The binder covered a mixed surface on a DUF1491 family protein from an uncultured Roseobacter species: a partly hydrophobic strand with its flanking loops, and beside it a patch of acidic side chains.

The target's sequence was MARLTARFWIDAYLARLRTQDIPAFIVTHGDDTAGSVLVKVNQLDGQATVYQRSYNLLDDKQSWAILEQGDEVQVDASIARQRGFDPDIWVVEVEDRQGRHLLDQPGMA

The starting design, an 80-residue helical minibinder, was RRRLTLREEYELYRERAIKILRPWEAEGTDASRFDEMRDWYLAMFDRYVEDNPDFDPDEADEWREKLEEMLDRLYREFYE

In silico complex, binder last:
Amino acid sequence: MARLTARFWIDAYLARLRTQDIPAFIVTHGDDTAGSVLVKVNQLDGQATVYQRSYNLLDDKQSWAILEQGDEVQVDASIARQRGFDPDIWVVEVEDRQGRHLLDQPGMA
Amino acid sequence: RRRLTLREEYELYRERAIKILRPWEAEGTDASRFDEMRDWYLAMFDRYVEDNPDFDPDEADEWREKLEEMLDRLYREFYE
């Protein structure tokens, strides 16, 4: 099955986070149909992690992989570099002190 | 690191709101996203107070009012 449109996936992801009372915001609006998605998880203590989808050619599957992890300034710099390469990219920010993100749940890739 | 004071918790949300509003202003993001952010930050503050029952409840109420007033002022600055 082909991936959902970027906008539909993001809306479903935000709805899932809301059921767990995890705040999340669309910080950067990308291309509704085919835009890639970055998910920044901010632990509100100066630490953050940004995830991107990674495609595995060997098993033809996608998964969420860490693009950058560390100080929020460092993570934001990494996000800015990705936006420079791809102006259609979405940035979703998830804010949770425990670092919950739900990206490892079934069907989220 | 140490638990944040009520003032520090307020300042955290103030800084977060301003940081998020900058790209939203640049994109012309509609007010419904602001309303959602406001509701989240008020709920997060309430949760923090609930999780730390040794805070003075009168002081917590004062900072909660300050947070609500600050978010309402940001709304007016950006959307009115």

Every structure and outcome here was computed by prediction, so treat the effects on binding as reasonable guesses, never as measurements.

At the outset, the binder's I20, M37, W40 and Y41 gathered around target F25, while its R16 reached target E72, E93 and E95. Each change was made to the binder and compared with the baseline, the best design up to that point.

Think of R16K+E27N as a predicted downgrade to binding. Lysine kept the salt bridges to target E93 and E95 but lost E72, and asparagine gave up a hydrogen bond to the backbone of target H29. Arginine's broader charged tip may have suited three carboxylates better, though either change could have been responsible.

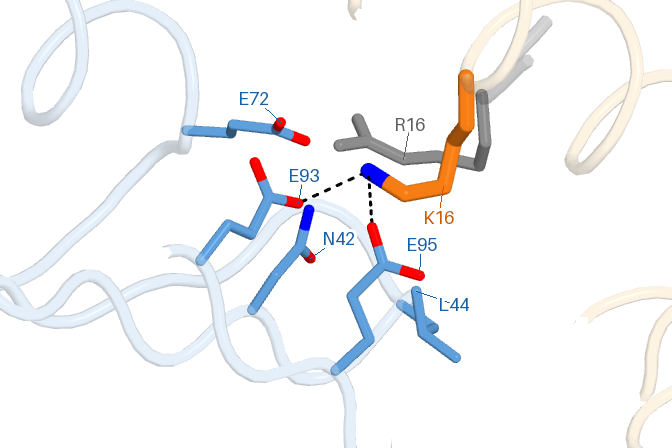
R16K near target E72, E93 and E95, with the old side chain gray, the new one orange and target residues blue. Throughout, dashed lines are the polar contacts of just the one model drawn; the description keeps to bonds found in a majority of the models.

The design carrying R1M+E36L+E59D+E68R fell far below the baseline in predicted binding, with no reliable placement on the target. Binder E36 had only grazed target R18 and the others had no steady contacts, so the interface offered little explanation.

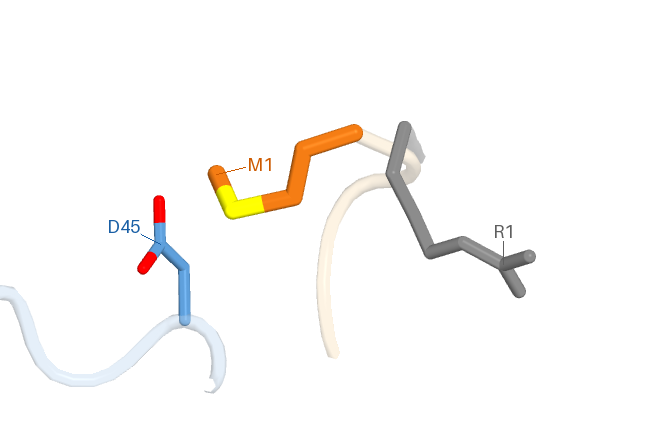
R1M beside target D45.

For P23A+W24Y+M37A+Y75K, the computed outcome was strongly positive for binding. The alanines still packed against target V27 and F25, tyrosine lost tryptophan's hydrogen bond to the target I26 backbone, and K75 stayed off the interface. Binder E27 gained packing on target T28 and a salt bridge to R83, while binder K19 left both target K40 and D76.

Removing a proline may have steadied the first helix, and smaller side chains may have allowed a closer fit, but no single change could be credited. All four were carried into the new baseline.

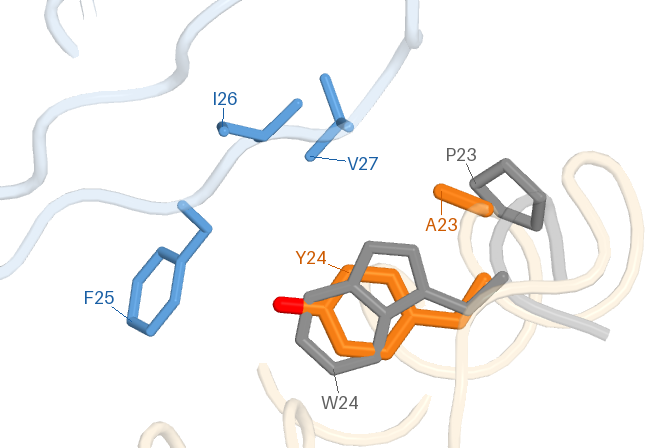
W24Y and P23A with target F25, I26 and V27.

Against the target, E9Q+R16Y+K19Y+A37I made for a much worse predicted binder, without a dependable pose. Three charges disappeared together, those that had paired with target R97 and the acidic patch, and neutral side chains presumably could not replace them.

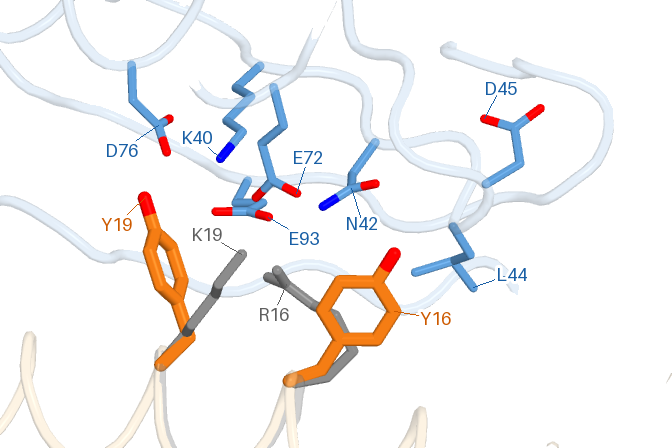
R16Y and K19Y laid onto the baseline pose, near target E72, D76 and E93.

With L12V+R16P+A37G+Y41F in place, the binder was expected to bind far worse, and its position was uncertain. Proline and glycine both tend to destabilize helices. The changes also removed R16's charge and the Y41 hydroxyl, both of which had engaged target E95.

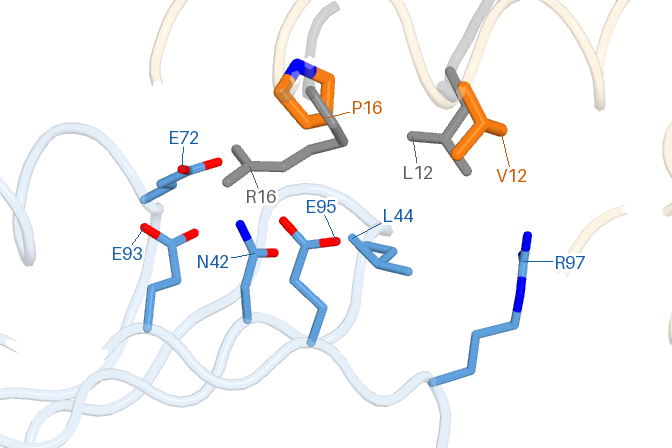
R16P and L12V laid onto the baseline pose, near target L44, E93 and E95.

A23S+E27D+Y41H+M44A amounted to a large predicted downgrade, with no trustworthy pose. Binder M44 had rested on target P23 and Y41 on target F25, so smaller replacements probably thinned the hydrophobic contact. Aspartate also offered less reach toward target R83.

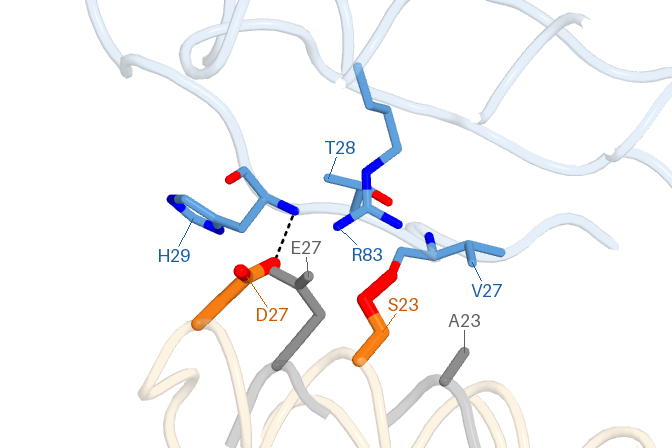
E27D and A23S with target V27, T28, H29 and R83.

Carrying E9F+R16K+Y24F+M44R, the binder badly underperformed the baseline in modelled binding and found no settled position. Phenylalanine could not form the salt bridge to target R97, and arginine put a charge where methionine had packed on target P23.

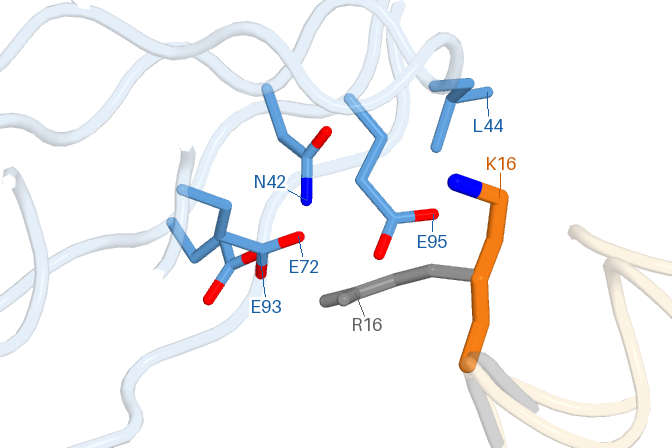
R16K laid onto the baseline pose, near target E72, E93 and E95.

The computed result for R16N+E27M+R33Q+W40L was sharply negative for binding, with the pose unresolved. Binder W40 had spanned target R18, D21, I22, P23 and F25, a lot of surface for leucine to cover. The charges facing the acidic patch and target R83 went too, likely outweighing any relief from removing the one near target R7.

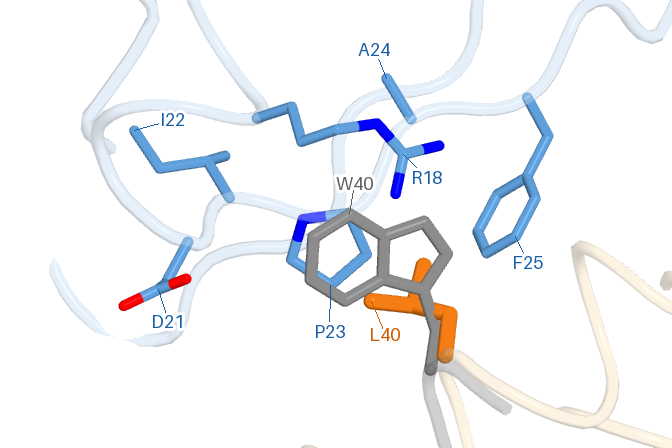
W40L laid onto the baseline pose, near target R18, I22, P23 and F25.

E9D+Y24T made for a far weaker binder in the prediction, which could not place it convincingly. Aspartate may have been too short for target R97, and threonine suits helices poorly. Still, Y24 had only brushed target F25 and I26, so the contacts hardly explained so large a drop.

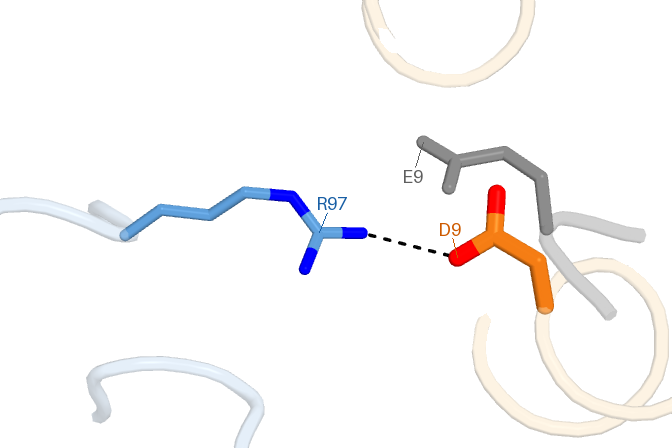
E9D beside target R97.

With A23G+Y24R, predicted binding was much worse and no clear pose emerged. Glycine removed the methyl group that had touched target V27 and may have loosened the helix, while arginine brought a charge beside target F25 and I26.

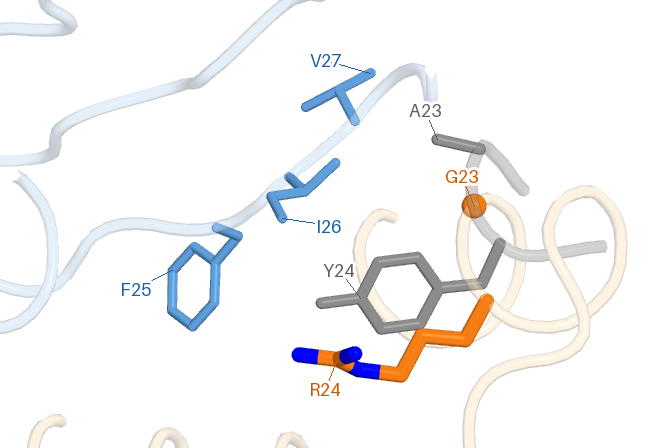
Y24R and A23G with target F25, I26 and V27.

Think of R16Y+K19Y+I20D+Y41K as a steep downgrade in expected binding, without a credible pose. It inverted the chemistry of the interface: aromatic rings replaced the charges facing the target's acids, and charges replaced two side chains packed on target F25.

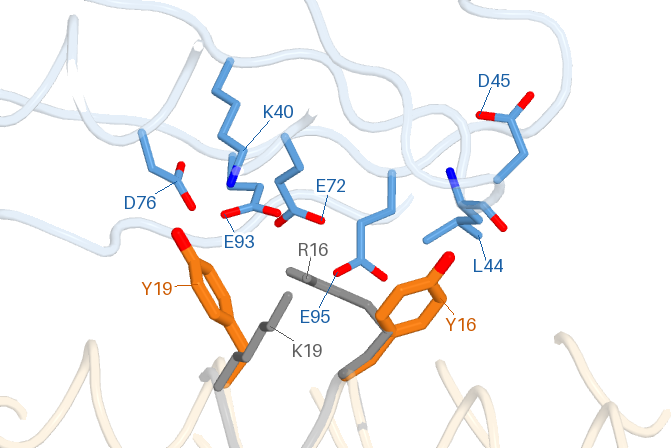
R16Y and K19Y laid onto the baseline pose, near target E72, E93 and E95.

The binder with E9W+W40V trailed the baseline by a wide margin in predicted binding. W9 made no steady contact, forfeiting the salt bridge to target R97. Valine kept target R18 and P23 but lost D21, I22 and F25, consistent with a need for a broad ring there. Binder R16 and K19 also lost target E72, and a new salt bridge from binder R1 to target D45 apparently did not compensate.

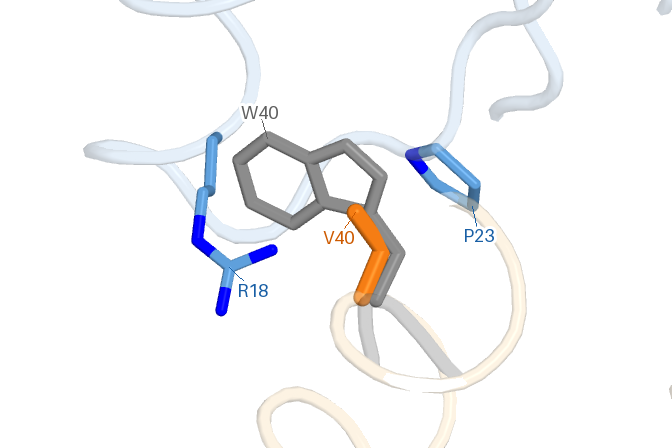
W40V with target R18 and P23, the old binder laid onto the new pose.

For E27S+R33E+A37F+Y41E, the computed effect on binding was heavily negative, and the placement doubtful. Glutamate at 33 might have complemented target R7, but serine could not form a salt bridge to target R83. Glutamate at 41 also put an acid where tyrosine had hydrogen bonded to target E95, inviting repulsion.

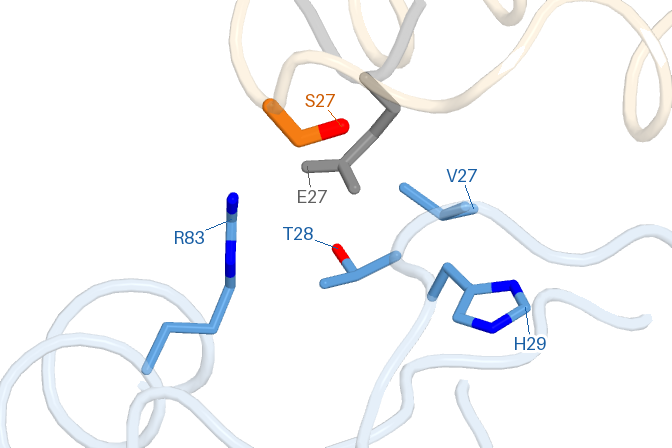
E27S with target T28, H29 and R83.

Against this target, E27D+A37E gave a much poorer modelled binder. Aspartate hydrogen bonded to target H29 but lost T28 and R83. E37 only skimmed target A24 and F25, and binder W40 and Y41 both came off F25, suggesting that a charge disturbed that hydrophobic cluster.

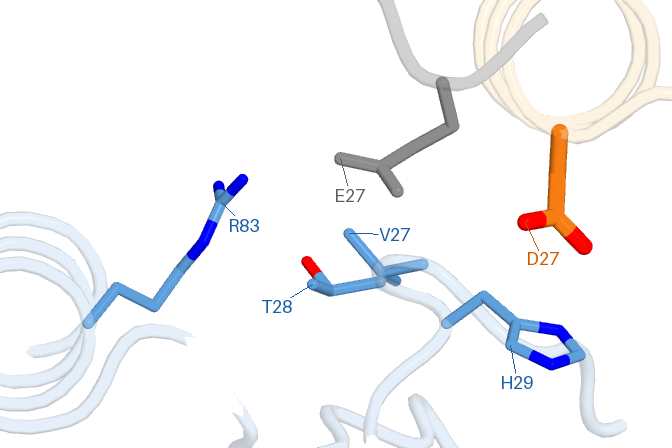
E27D with target T28, H29 and R83.

With Y13R+F55L in place, the binder was predicted to bind better. Tyrosine had merely brushed target R97, whereas arginine formed a salt bridge with target E95, despite lying near the positive R97. Binder R16 added packing on E95 and was no longer close to target K40. Position 55 made no steady contact either way, so arginine was the likelier contributor, though it was not tried alone. Both changes joined the baseline.

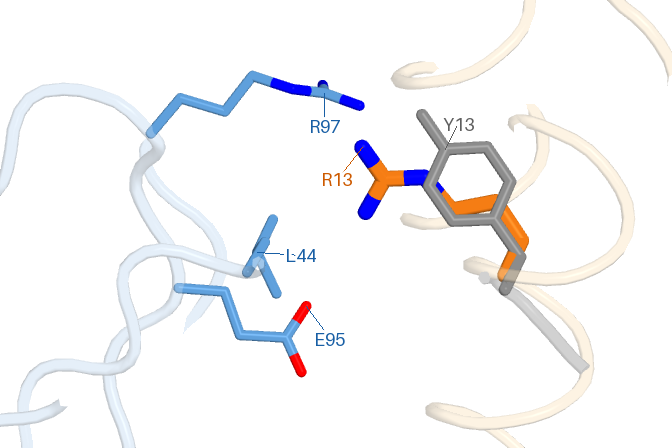
Y13R with target L44, E95 and R97.

R1M+E9W+K19E+E27D counted as a major predicted downgrade. The binder adopted a different pose, and these positions lost their salt bridges to target D45, R97, E72 and R83, respectively. D27 paired with target R7 instead, and E19 lay against target V27, perhaps driven from E72 by its reversed charge.

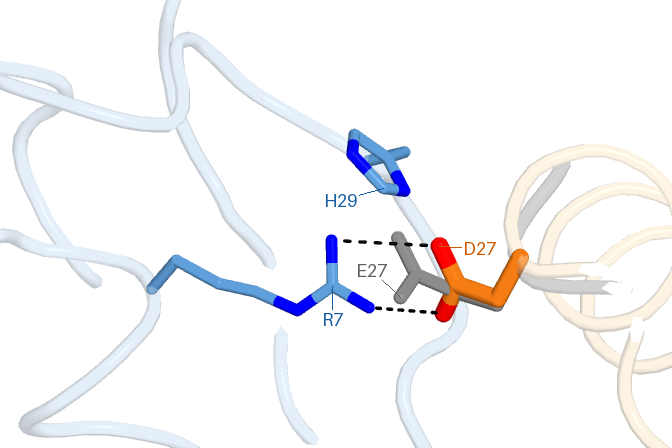
E27D with target R7 and H29, the old binder laid onto the new pose.

The design with R33D+A37K performed far below the baseline in computed binding. Aspartate removed the like charge near target R7 but found no steady partner. Lysine touched target F25 and hydrogen bonded to the A24 backbone, yet binder W40 lost F25 and binder E27 lost its bond to the target H29 backbone. The long side chain may have crowded the interface.

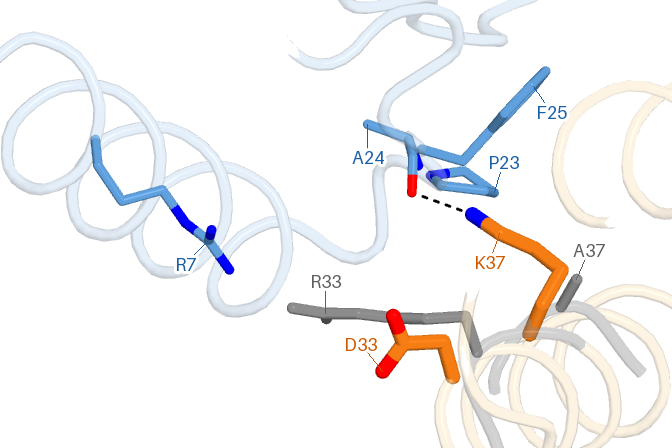
A37K and R33D with target R7, A24 and F25.

The best design overall combined P23A+W24Y+M37A+Y75K with Y13R+F55L. It was predicted to bind far better than the start, with a confidently modelled interface.

Its sequence was RRRLTLREEYELRRERAIKILRAYEAEGTDASRFDEARDWYLAMFDRYVEDNPDLDPDEADEWREKLEEMLDRLKREFYE

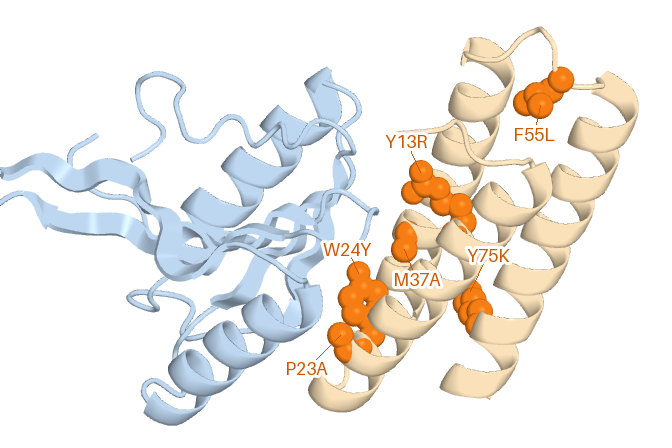
The final complex, with the target pale blue, the binder pale orange and side chains that differ from the start as orange spheres.

So what did this target want? The predictions favored a hydrophobic center, with binder I20, A37, W40 and Y41 around target F25, M44 on target P23, and A23 on target V27. They favored a broad aromatic ring at 40, a small side chain at 37, and a tyrosine at 41 that could also hydrogen bond to target E95.

Around that center, they favored long, complementary charges: binder R13, R16 and K19 facing the target's acidic patch, and binder E9 and E27 reaching target R97 and R83. Because changes always came in groups, these preferences remained inferences. The predictions argued against shortening or neutralizing those charged side chains, putting charges beside target F25, shrinking binder W40, and introducing glycine or proline into the contacting helices.